Substitutions in a nanobody designed against a Sporomusa DnaA N-terminal domain-containing protein

The target was a DnaA N-terminal domain-containing protein from Sporomusa, with the sequence: MAQIAAQSDLTLLWHQILQDLKKEMIKPLFDTWITNIVPIELNDSDLIVGTPKQFVKEWLEGRYNELLKDFVTKYTGKDLNIVYVNLDTALPIPEKSELRPLTQIEKLLRDFQGLTSEKQKKVIEFVEVLQTMD

The starting nanobody, numbered sequentially like the target, was: QVKLQQSGGGLVQPGGSLRLSCAASESLFRINIFGWYRQAPGNQRELVATIYRGGYTQYADSVKGRFTISRDNAKNTVYLQMNNLEPGDTAVYYCNLIDYRRANEPKNYWGQGTQVTVSS

Backbone model:
């Protein structure tokens, strides 16, 4: 119980802040500046948030810091500093050299395995029909 | 140099469950991100789930409601609980760690991979 509540505290806090920001901001501004920021960590003195680009970090620091602090105080009861970190690195994407080419059979298996059980049965039935054709 | 040790995986029937684990060999800096990726043959490695140090999570649409990512910061370990597995979940699963030693200089680490096979 306590362990689960501790891990969900930041998630719950962030969703509450997002809902309040949604009400306070017109949709284009919310979508531009807020949608893609993420809460990295909450400690005794700071809320650390990640931004996808440097210009988002700078804009939030200059224009929205006090609004964000107001909502953080509302839900935590504490006057926390908000630390903005540019995560400018996209989530890692594998290099193409890590992919190996598929054989024709492997491509077929991949496509087959991605189907629902119902569609897999239909493919098998079709293969059986083909095997009896001359 | 951080090393990621994966465990778990295997063969399971559709509808079954598996739990994957990934432990980092060293203490991590304050800003770090764990993720799980998967790769089926012939596909690019795709993001499955992400968890930030503070416990905030993000999921691919294809696994929402079925998979749960969690972490134990004291053990520098990330977990992926996979429920209601489908044949389309068959892939090699890789854990990933991004550890920020300085702003804009992340260190990126990958685990060795764990095969998950969902088949009758």
């Amino acid at each position: 119980m306590a362990q689960i509540a501790a891990q969900s505290d930041l998630t719950l806090l962030w969703h509450q802040i997002l809902q309040d920001l949604k009400k306070e901001m017109i949709k284009p501004l919310f979508d531009t500046w807020i949608t893609n920021i993420v809460p990295i960590e909450l400690n005794d003195s700071d809320l650390i948030v990640g931004t996808p680009k440097q210009f988002v970090k700078e804009w939030l620091e200059g224009r929205y810091n006090e609004l964000l602090k107001d909502f953080v105080t509302k839900y935590t009861g504490k006057d926390l500093n908000i630390v903005y970190v540019n995560l400018d690195t996209a989530l890692p994407i594998p290099e193409k050299s890590e992919l190996r080419p598929l054989t024709q059979i492997e491509k077929l298996l991949r496509d087959f395995q991605g189907l629902t059980s119902e569609k897999q049965k239909k493919v098998i039935e079709f293969v059986e029909v083909l095997q009896t054709m001359d | 140099q951080v090393k990621l040790q994966q465990s778990g995986g295997g063969l399971v029937q559709p509808g079954g469950s598996l739990r994957l684990s990934c432990a980092a060999s060293e203490s991590l800096f304050r800003i770090n991100i764990f993720g799980w990726y998967r790769q089926a043959p012939g596909n690019q490695r795709e993001l499955v789930a992400t968890i930030y140090r503070g416990g905030y999570t993000q999921y691919a649409d294809s696994v929402k409601g079925r998979f749960t990512i969690s972490r134990d910061n004291a053990k520098n370990t990330v977990y992926l609980q996979m429920n209601n597995l489908e044949p389309g979940d068959t892939a090699v699963y890789y854990c990933n760690l991004i550890d920020y030693r300085r702003a804009n200089e992340p260190k990126n680490y990958w685990g060795q991979g764990t095969q998950v096979t969902v088949s009758s």

All structures and binding outcomes were computed, with each outcome judged from a predicted interface rather than measured.

The first candidate, Arg30→Ser/Tyr52→Trp, was predicted to be unfavorable for binding relative to the starting design, which served as the reference. In the reference, binder Arg30 in CDR1 formed a salt bridge with target Glu41, and Tyr52 in CDR2 lay against target Val38 and Ile40. The candidate could not be docked reliably, so its contacts were unknown. The larger indole may have fitted these strand residues poorly, but the two substitutions were not separated.

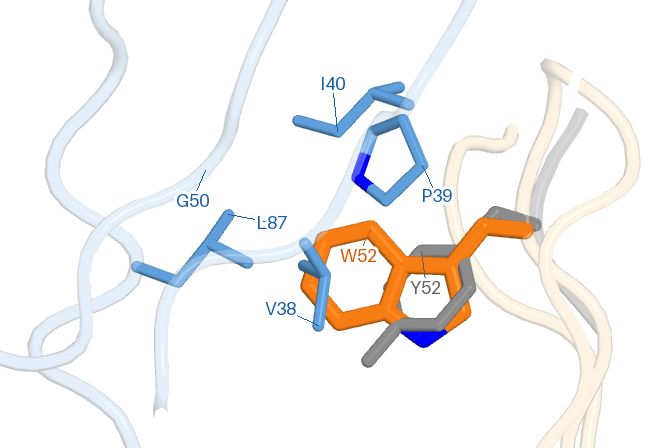
Tyr52→Trp overlaid on the reference pose near target Val38, Ile40 and Leu87, with the old side chain gray, the new one orange and target residues blue. Here and below, any dashes link polar atoms that lie close in one sampled model; the description keeps to bonds found in a majority of the models.

There was reason to expect that Gly54→Lys/Pro106→His made binding much weaker. Binder Gly54 in CDR2 had formed a backbone-to-backbone hydrogen bond with target Ile40, and Pro106 in CDR3 had rested against target Thr89. No dependable pose emerged. Such a close approach of two main chains can leave little room for a side chain, so lysine may have obstructed it.

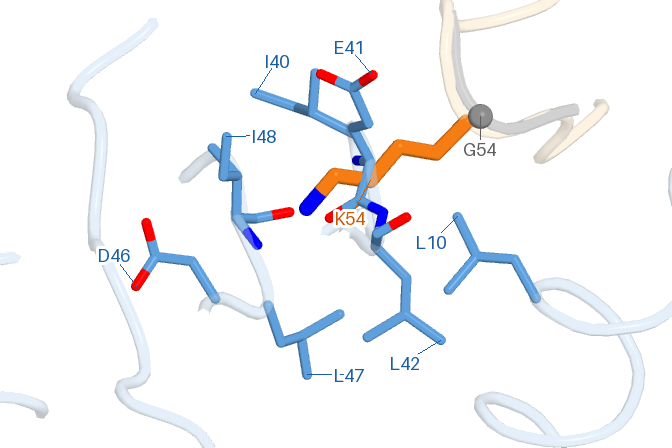
Gly54→Lys overlaid on the reference pose near target Leu10, Ile40, Glu41 and Leu42.

The sequence containing Gly54→Asn/Thr57→Ala was predicted to bind far more loosely, and its placement on the target was uncertain. Binder Thr57 in CDR2 had only grazed target Thr11, so shortening it sacrificed little direct contact. The likelier cause was position 54, where even a modest, uncharged side chain might disturb the backbone bond to target Ile40.

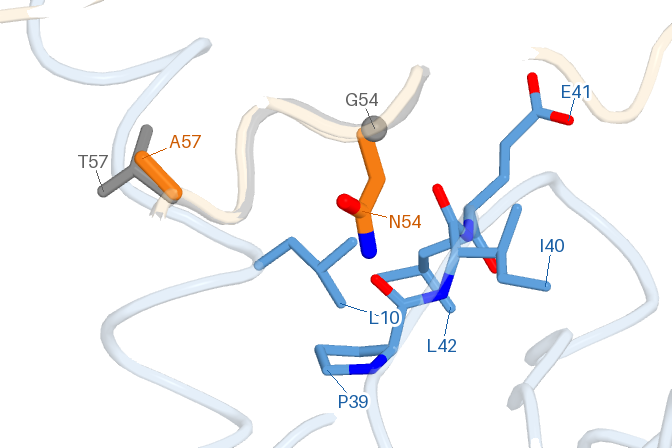
Gly54→Asn/Thr57→Ala overlaid on the reference pose near target Leu10, Pro39, Ile40 and Glu41.

Arg53→Gln/Asn96→Asp was computed to be unfavorable for binding. Binder Arg53 in CDR2 had formed a salt bridge with target Glu41, while Asn96 in CDR3 had lightly brushed target Pro92. The new contacts could not be established. Glutamine can donate hydrogen bonds but lacks arginine's charge, and aspartate would bring a negative charge near a nonpolar proline, so either could have contributed.

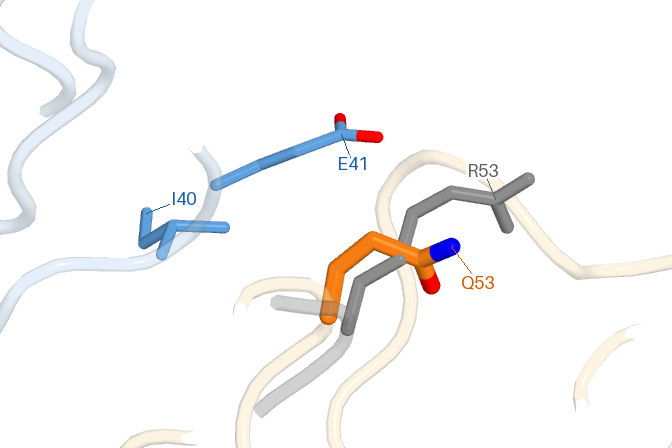
Arg53→Gln overlaid on the reference pose beside target Ile40 and Glu41.

Arg53→Ala/Gly54→Leu was expected to weaken binding greatly, and the model settled on no trustworthy arrangement. These adjacent binder residues had held adjacent target residues, Glu41 by a salt bridge and Ile40 by a backbone hydrogen bond. Alanine removed the charge and leucine added branched bulk, plausibly undoing both interactions together.

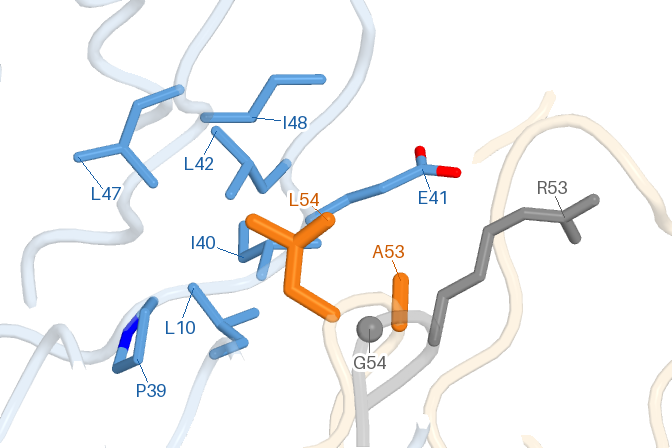
Arg53→Ala/Gly54→Leu overlaid on the reference pose near target Pro39, Ile40, Glu41 and Leu42.

The sequence containing Gly54→Asn/Ala103→Gly also bound much more loosely in the prediction, without a well-defined pose. Binder Ala103 in CDR3 had made no consistent contact with the target. Asparagine at position 54 had now accompanied a large decline with different partner substitutions, strengthening the inference that the approach to target Ile40 depended on glycine.

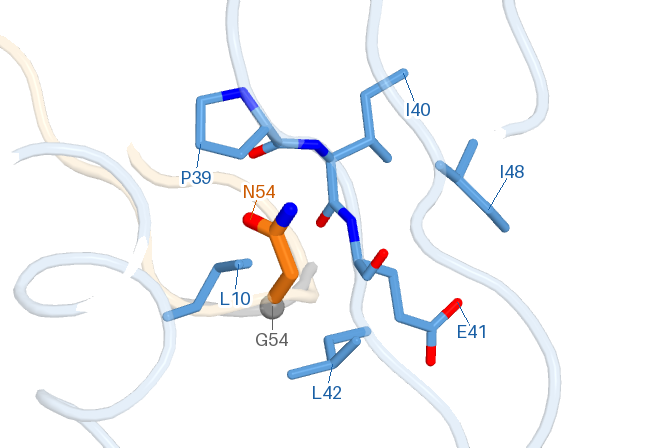
Gly54→Asn overlaid on the reference pose near target Leu10, Ile40, Glu41 and Ile48.

Tyr52→Val/Asn108→Phe was predicted to be strongly unfavorable for binding. Binder Tyr52 had covered target Val38 and Ile40, and Asn108 in CDR3 had sat against target Pro92. The resulting complex was too uncertain to interpret. Valine may have been too short to replace the tyrosine ring, and phenylalanine may have crowded the target loop.

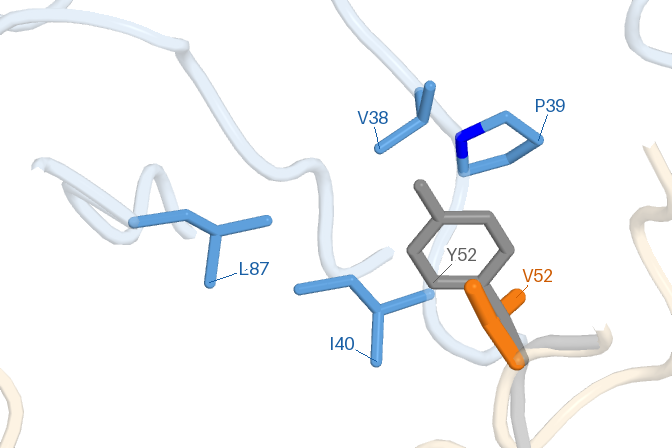
Tyr52→Val overlaid on the reference pose near target Val38, Pro39, Ile40 and Leu87.

There was reason to expect that Arg30→Lys/Arg53→Asp made binding much weaker. Both binder arginines had formed salt bridges with target Glu41. Lysine preserved the charge at position 30, whereas aspartate reversed it at position 53. Repulsion from Glu41 was therefore a reasonable explanation, although no reliable pose was available to support it.

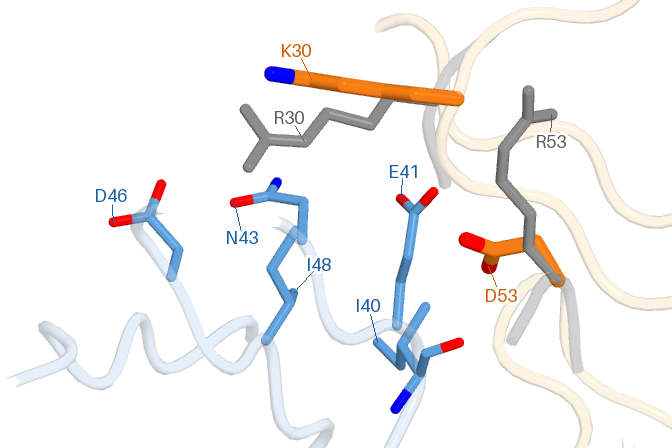
Arg30→Lys/Arg53→Asp overlaid on the reference pose near target Glu41, Asn43 and Asp46.

The sequence containing Arg30→Ala/Tyr56→Phe was predicted to bind more tightly and became the reference. Binder Ala30 made no lasting contact in place of the salt bridge to target Glu41. In CDR2, Tyr56 had contacted target Thr11, Trp14, Val38 and Pro39, and Phe56 kept all but Trp14.

The pose also shifted. Binder Asn32 gained a hydrogen bond to target Glu41, binder Ile33 reached target Leu91, and binder Tyr52 reached target Leu87. Meanwhile, binder Ile31 left target Ile40 and Val85, and framework Arg45 left target Pro94. Since both substituted positions lost contacts, the benefit may have come from this repositioning, though neither substitution could be credited alone. The Arg30 salt bridge appeared dispensable.

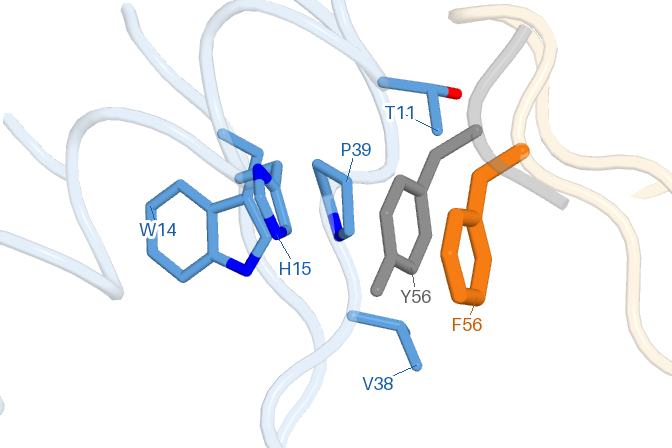
Tyr56→Phe beside target Thr11, Trp14, His15, Val38 and Pro39.

Phe56→Asn/Tyr100→Lys was computed to be highly unfavorable for binding. In the new reference, binder Phe56 lay against target Thr11, Val38 and Pro39, and Tyr100 in CDR3 against target Val85 and Ala90. The candidate found no convincing position. Replacing both rings with polar or charged side chains probably left these largely nonpolar patches poorly covered.

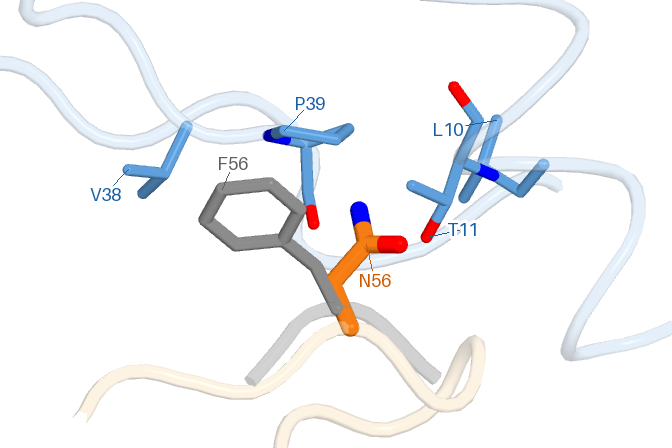
Phe56→Asn overlaid on the reference pose near target Thr11, Val38 and Pro39.

Tyr52→Leu/Asn108→Asp was expected to make binding far weaker, and its docking was unresolved. Binder Tyr52 had spanned target Val38, Ile40 and Leu87, whereas Asn108 had only skimmed target Pro92. Leucine retained hydrophobic character but lacked tyrosine's reach and flat face, suggesting that shape mattered here. A cost from the added charge at position 108 could not be excluded.

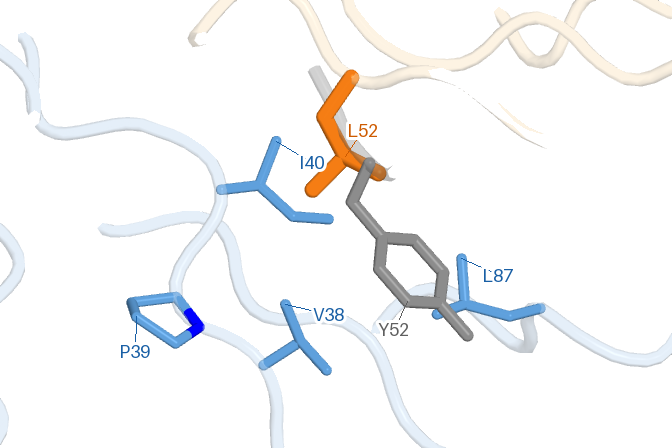
Tyr52→Leu beside target Val38, Pro39, Ile40 and Leu87.

The sequence containing Tyr52→Gly/Arg53→Gly/Ile98→Val/Tyr100→His was predicted to bind much more loosely, with no credible pose. The glycines removed the binder's ring from target Val38, Ile40 and Leu87, along with the arginine side chain that had lain along target Glu41 and paired with its charge. They may also have loosened the backbone bond from position 53 to target Ile40. In CDR3, Ile98 had contacted target Leu91 and Pro92, and Tyr100 had contacted Val85 and Ala90. The CDR2 losses seemed sufficient to explain the decline, leaving the other effects unknown.

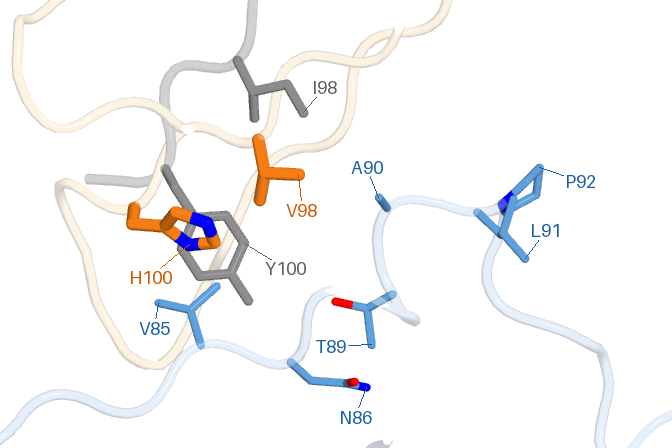
Ile98→Val/Tyr100→His beside target Val85, Ala90, Leu91 and Pro92.

Phe56→Trp/Ile98→Val/Tyr100→Leu/Pro106→Ile was predicted to be strongly favorable for binding, and all four substitutions entered the reference. Binder Trp56 kept the contacts with target Thr11, Val38 and Pro39 and added Trp14 and His15, its broad indole bridging the target's helix and strand. Binder Leu100 kept target Val85 and exchanged Ala90 for Ile40, while Ile106 made firm contact with Ala90, which proline had only grazed. Binder Val98 touched target Ala90, Leu91 and Pro92 lightly, having lost isoleucine's closer fit to the latter two. Better coverage of nonpolar surface probably explained the gain, but no single substitution was isolated.

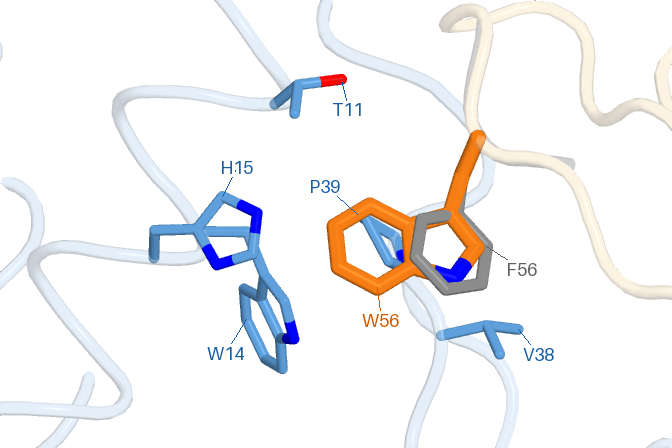
Phe56→Trp beside target Thr11, Trp14, His15, Val38 and Pro39.

There was reason to expect that Tyr52→Met/Gly54→Glu/Gly55→Thr/Trp56→Tyr made binding much weaker. Binder Tyr52 and Trp56 had together covered the target's helix and strand residues, while Gly54 and Gly55 had formed backbone hydrogen bonds to target Ile40 and Gln7, respectively. The candidate could not be placed with confidence. Adding side chains to both glycines may have distorted the CDR2 turn, and methionine and tyrosine offered less surface than the residues they replaced.

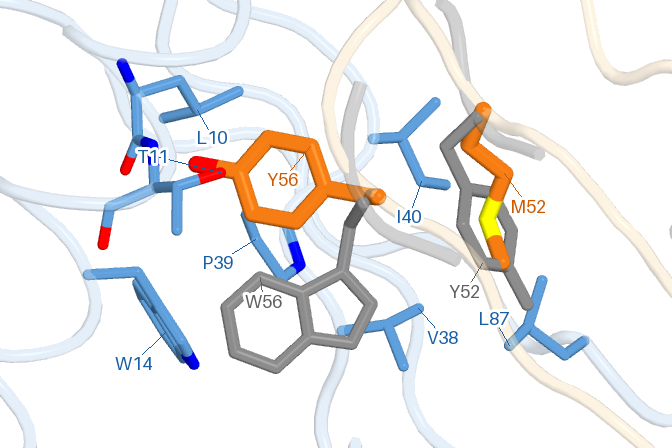
Tyr52→Met/Trp56→Tyr overlaid on the reference pose near target Thr11, Trp14, Val38, Ile40 and Leu87.

The sequence containing Gly54→Asn/Trp56→Tyr bound far more loosely in the prediction, and its binding mode remained unclear. Tyrosine may have surrendered some of binder Trp56's coverage of target Thr11, Trp14, His15, Val38 and Pro39, but it had been compatible with this site in the starting design. Disruption of the backbone bond between binder Gly54 and target Ile40 was thus the more probable main cause.

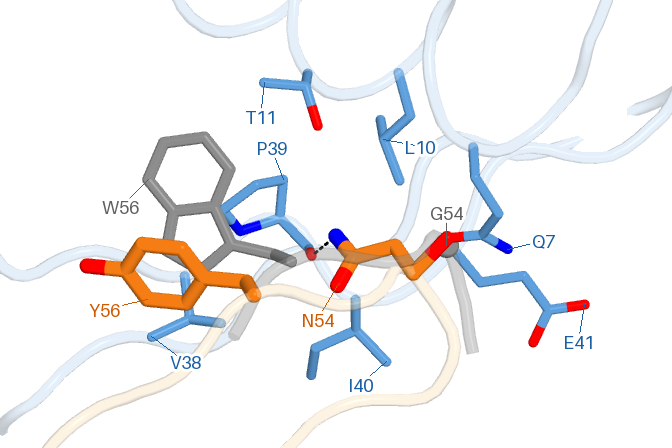
Gly54→Asn/Trp56→Tyr near target Gln7, Thr11, Val38, Pro39 and Ile40.

Phe29→Ser/Ala103→Gly was predicted to be favorable for binding, and this candidate became the reference. Neither binder position 29 in CDR1 nor position 103 in CDR3 contacted the target consistently, before or after substitution. The contacts therefore did not explain the improvement, although an indirect effect on loop conformation was possible.

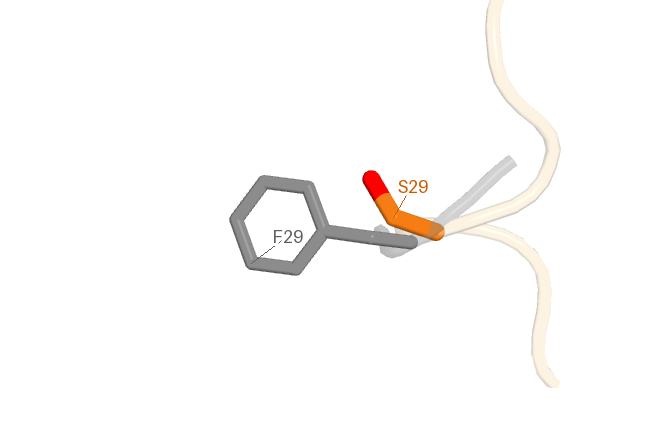
Phe29→Ser, with no target residue close enough to be drawn.

This design was the best overall, with a confidently modelled interface and far better predicted binding than the starting design. It carried Phe29→Ser/Arg30→Ala/Tyr56→Trp/Ile98→Val/Tyr100→Leu/Ala103→Gly/Pro106→Ile, giving the sequence: QVKLQQSGGGLVQPGGSLRLSCAASESLSAINIFGWYRQAPGNQRELVATIYRGGWTQYADSVKGRFTISRDNAKNTVYLQMNNLEPGDTAVYYCNLVDLRRGNEIKNYWGQGTQVTVSS

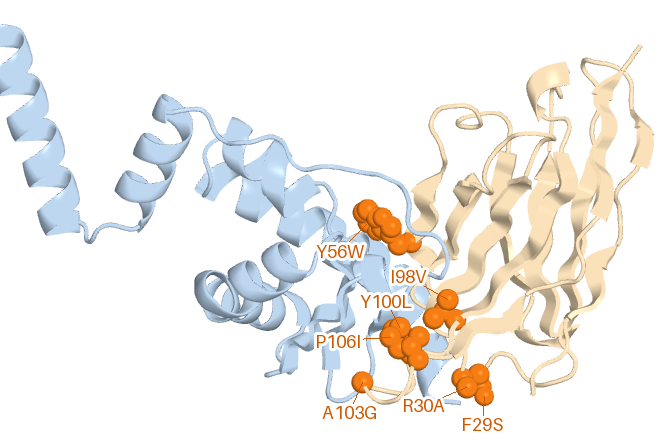
The whole final complex, with the target pale blue, the binder pale orange and side chains that differ from the start shown as orange spheres.

Overall, the predictions favored a binder whose CDR2 fitted closely along the target strand from Val38 to Glu41. They favored tyrosine at binder position 52 over target Val38, Ile40 and Leu87, arginine at 53 to pair with target Glu41, and glycine at 54 for backbone bonding to target Ile40. Position 56 suited an aromatic residue, with tryptophan reaching furthest across target Thr11, Trp14 and His15. Binder Asn32 provided a hydrogen bond to Glu41 without any need for arginine at position 30.

The rest of the favored interface was mostly nonpolar. Binder Leu100 covered target Ile40 and Val85, Ile106 met Ala90, and Ile33 met Ile40 and Leu91. Binder Asn96, Asn108 and the framework rings of Tyr37 and Trp110 surrounded target Pro92. The predictions argued against any side chain at position 54, replacement of Tyr52, loss or reversal of the charge at 53, and polar or charged replacements at 56 and 100. Because every candidate combined substitutions, these preferences remained inferences, best supported where a pattern recurred, as at positions 52 to 54.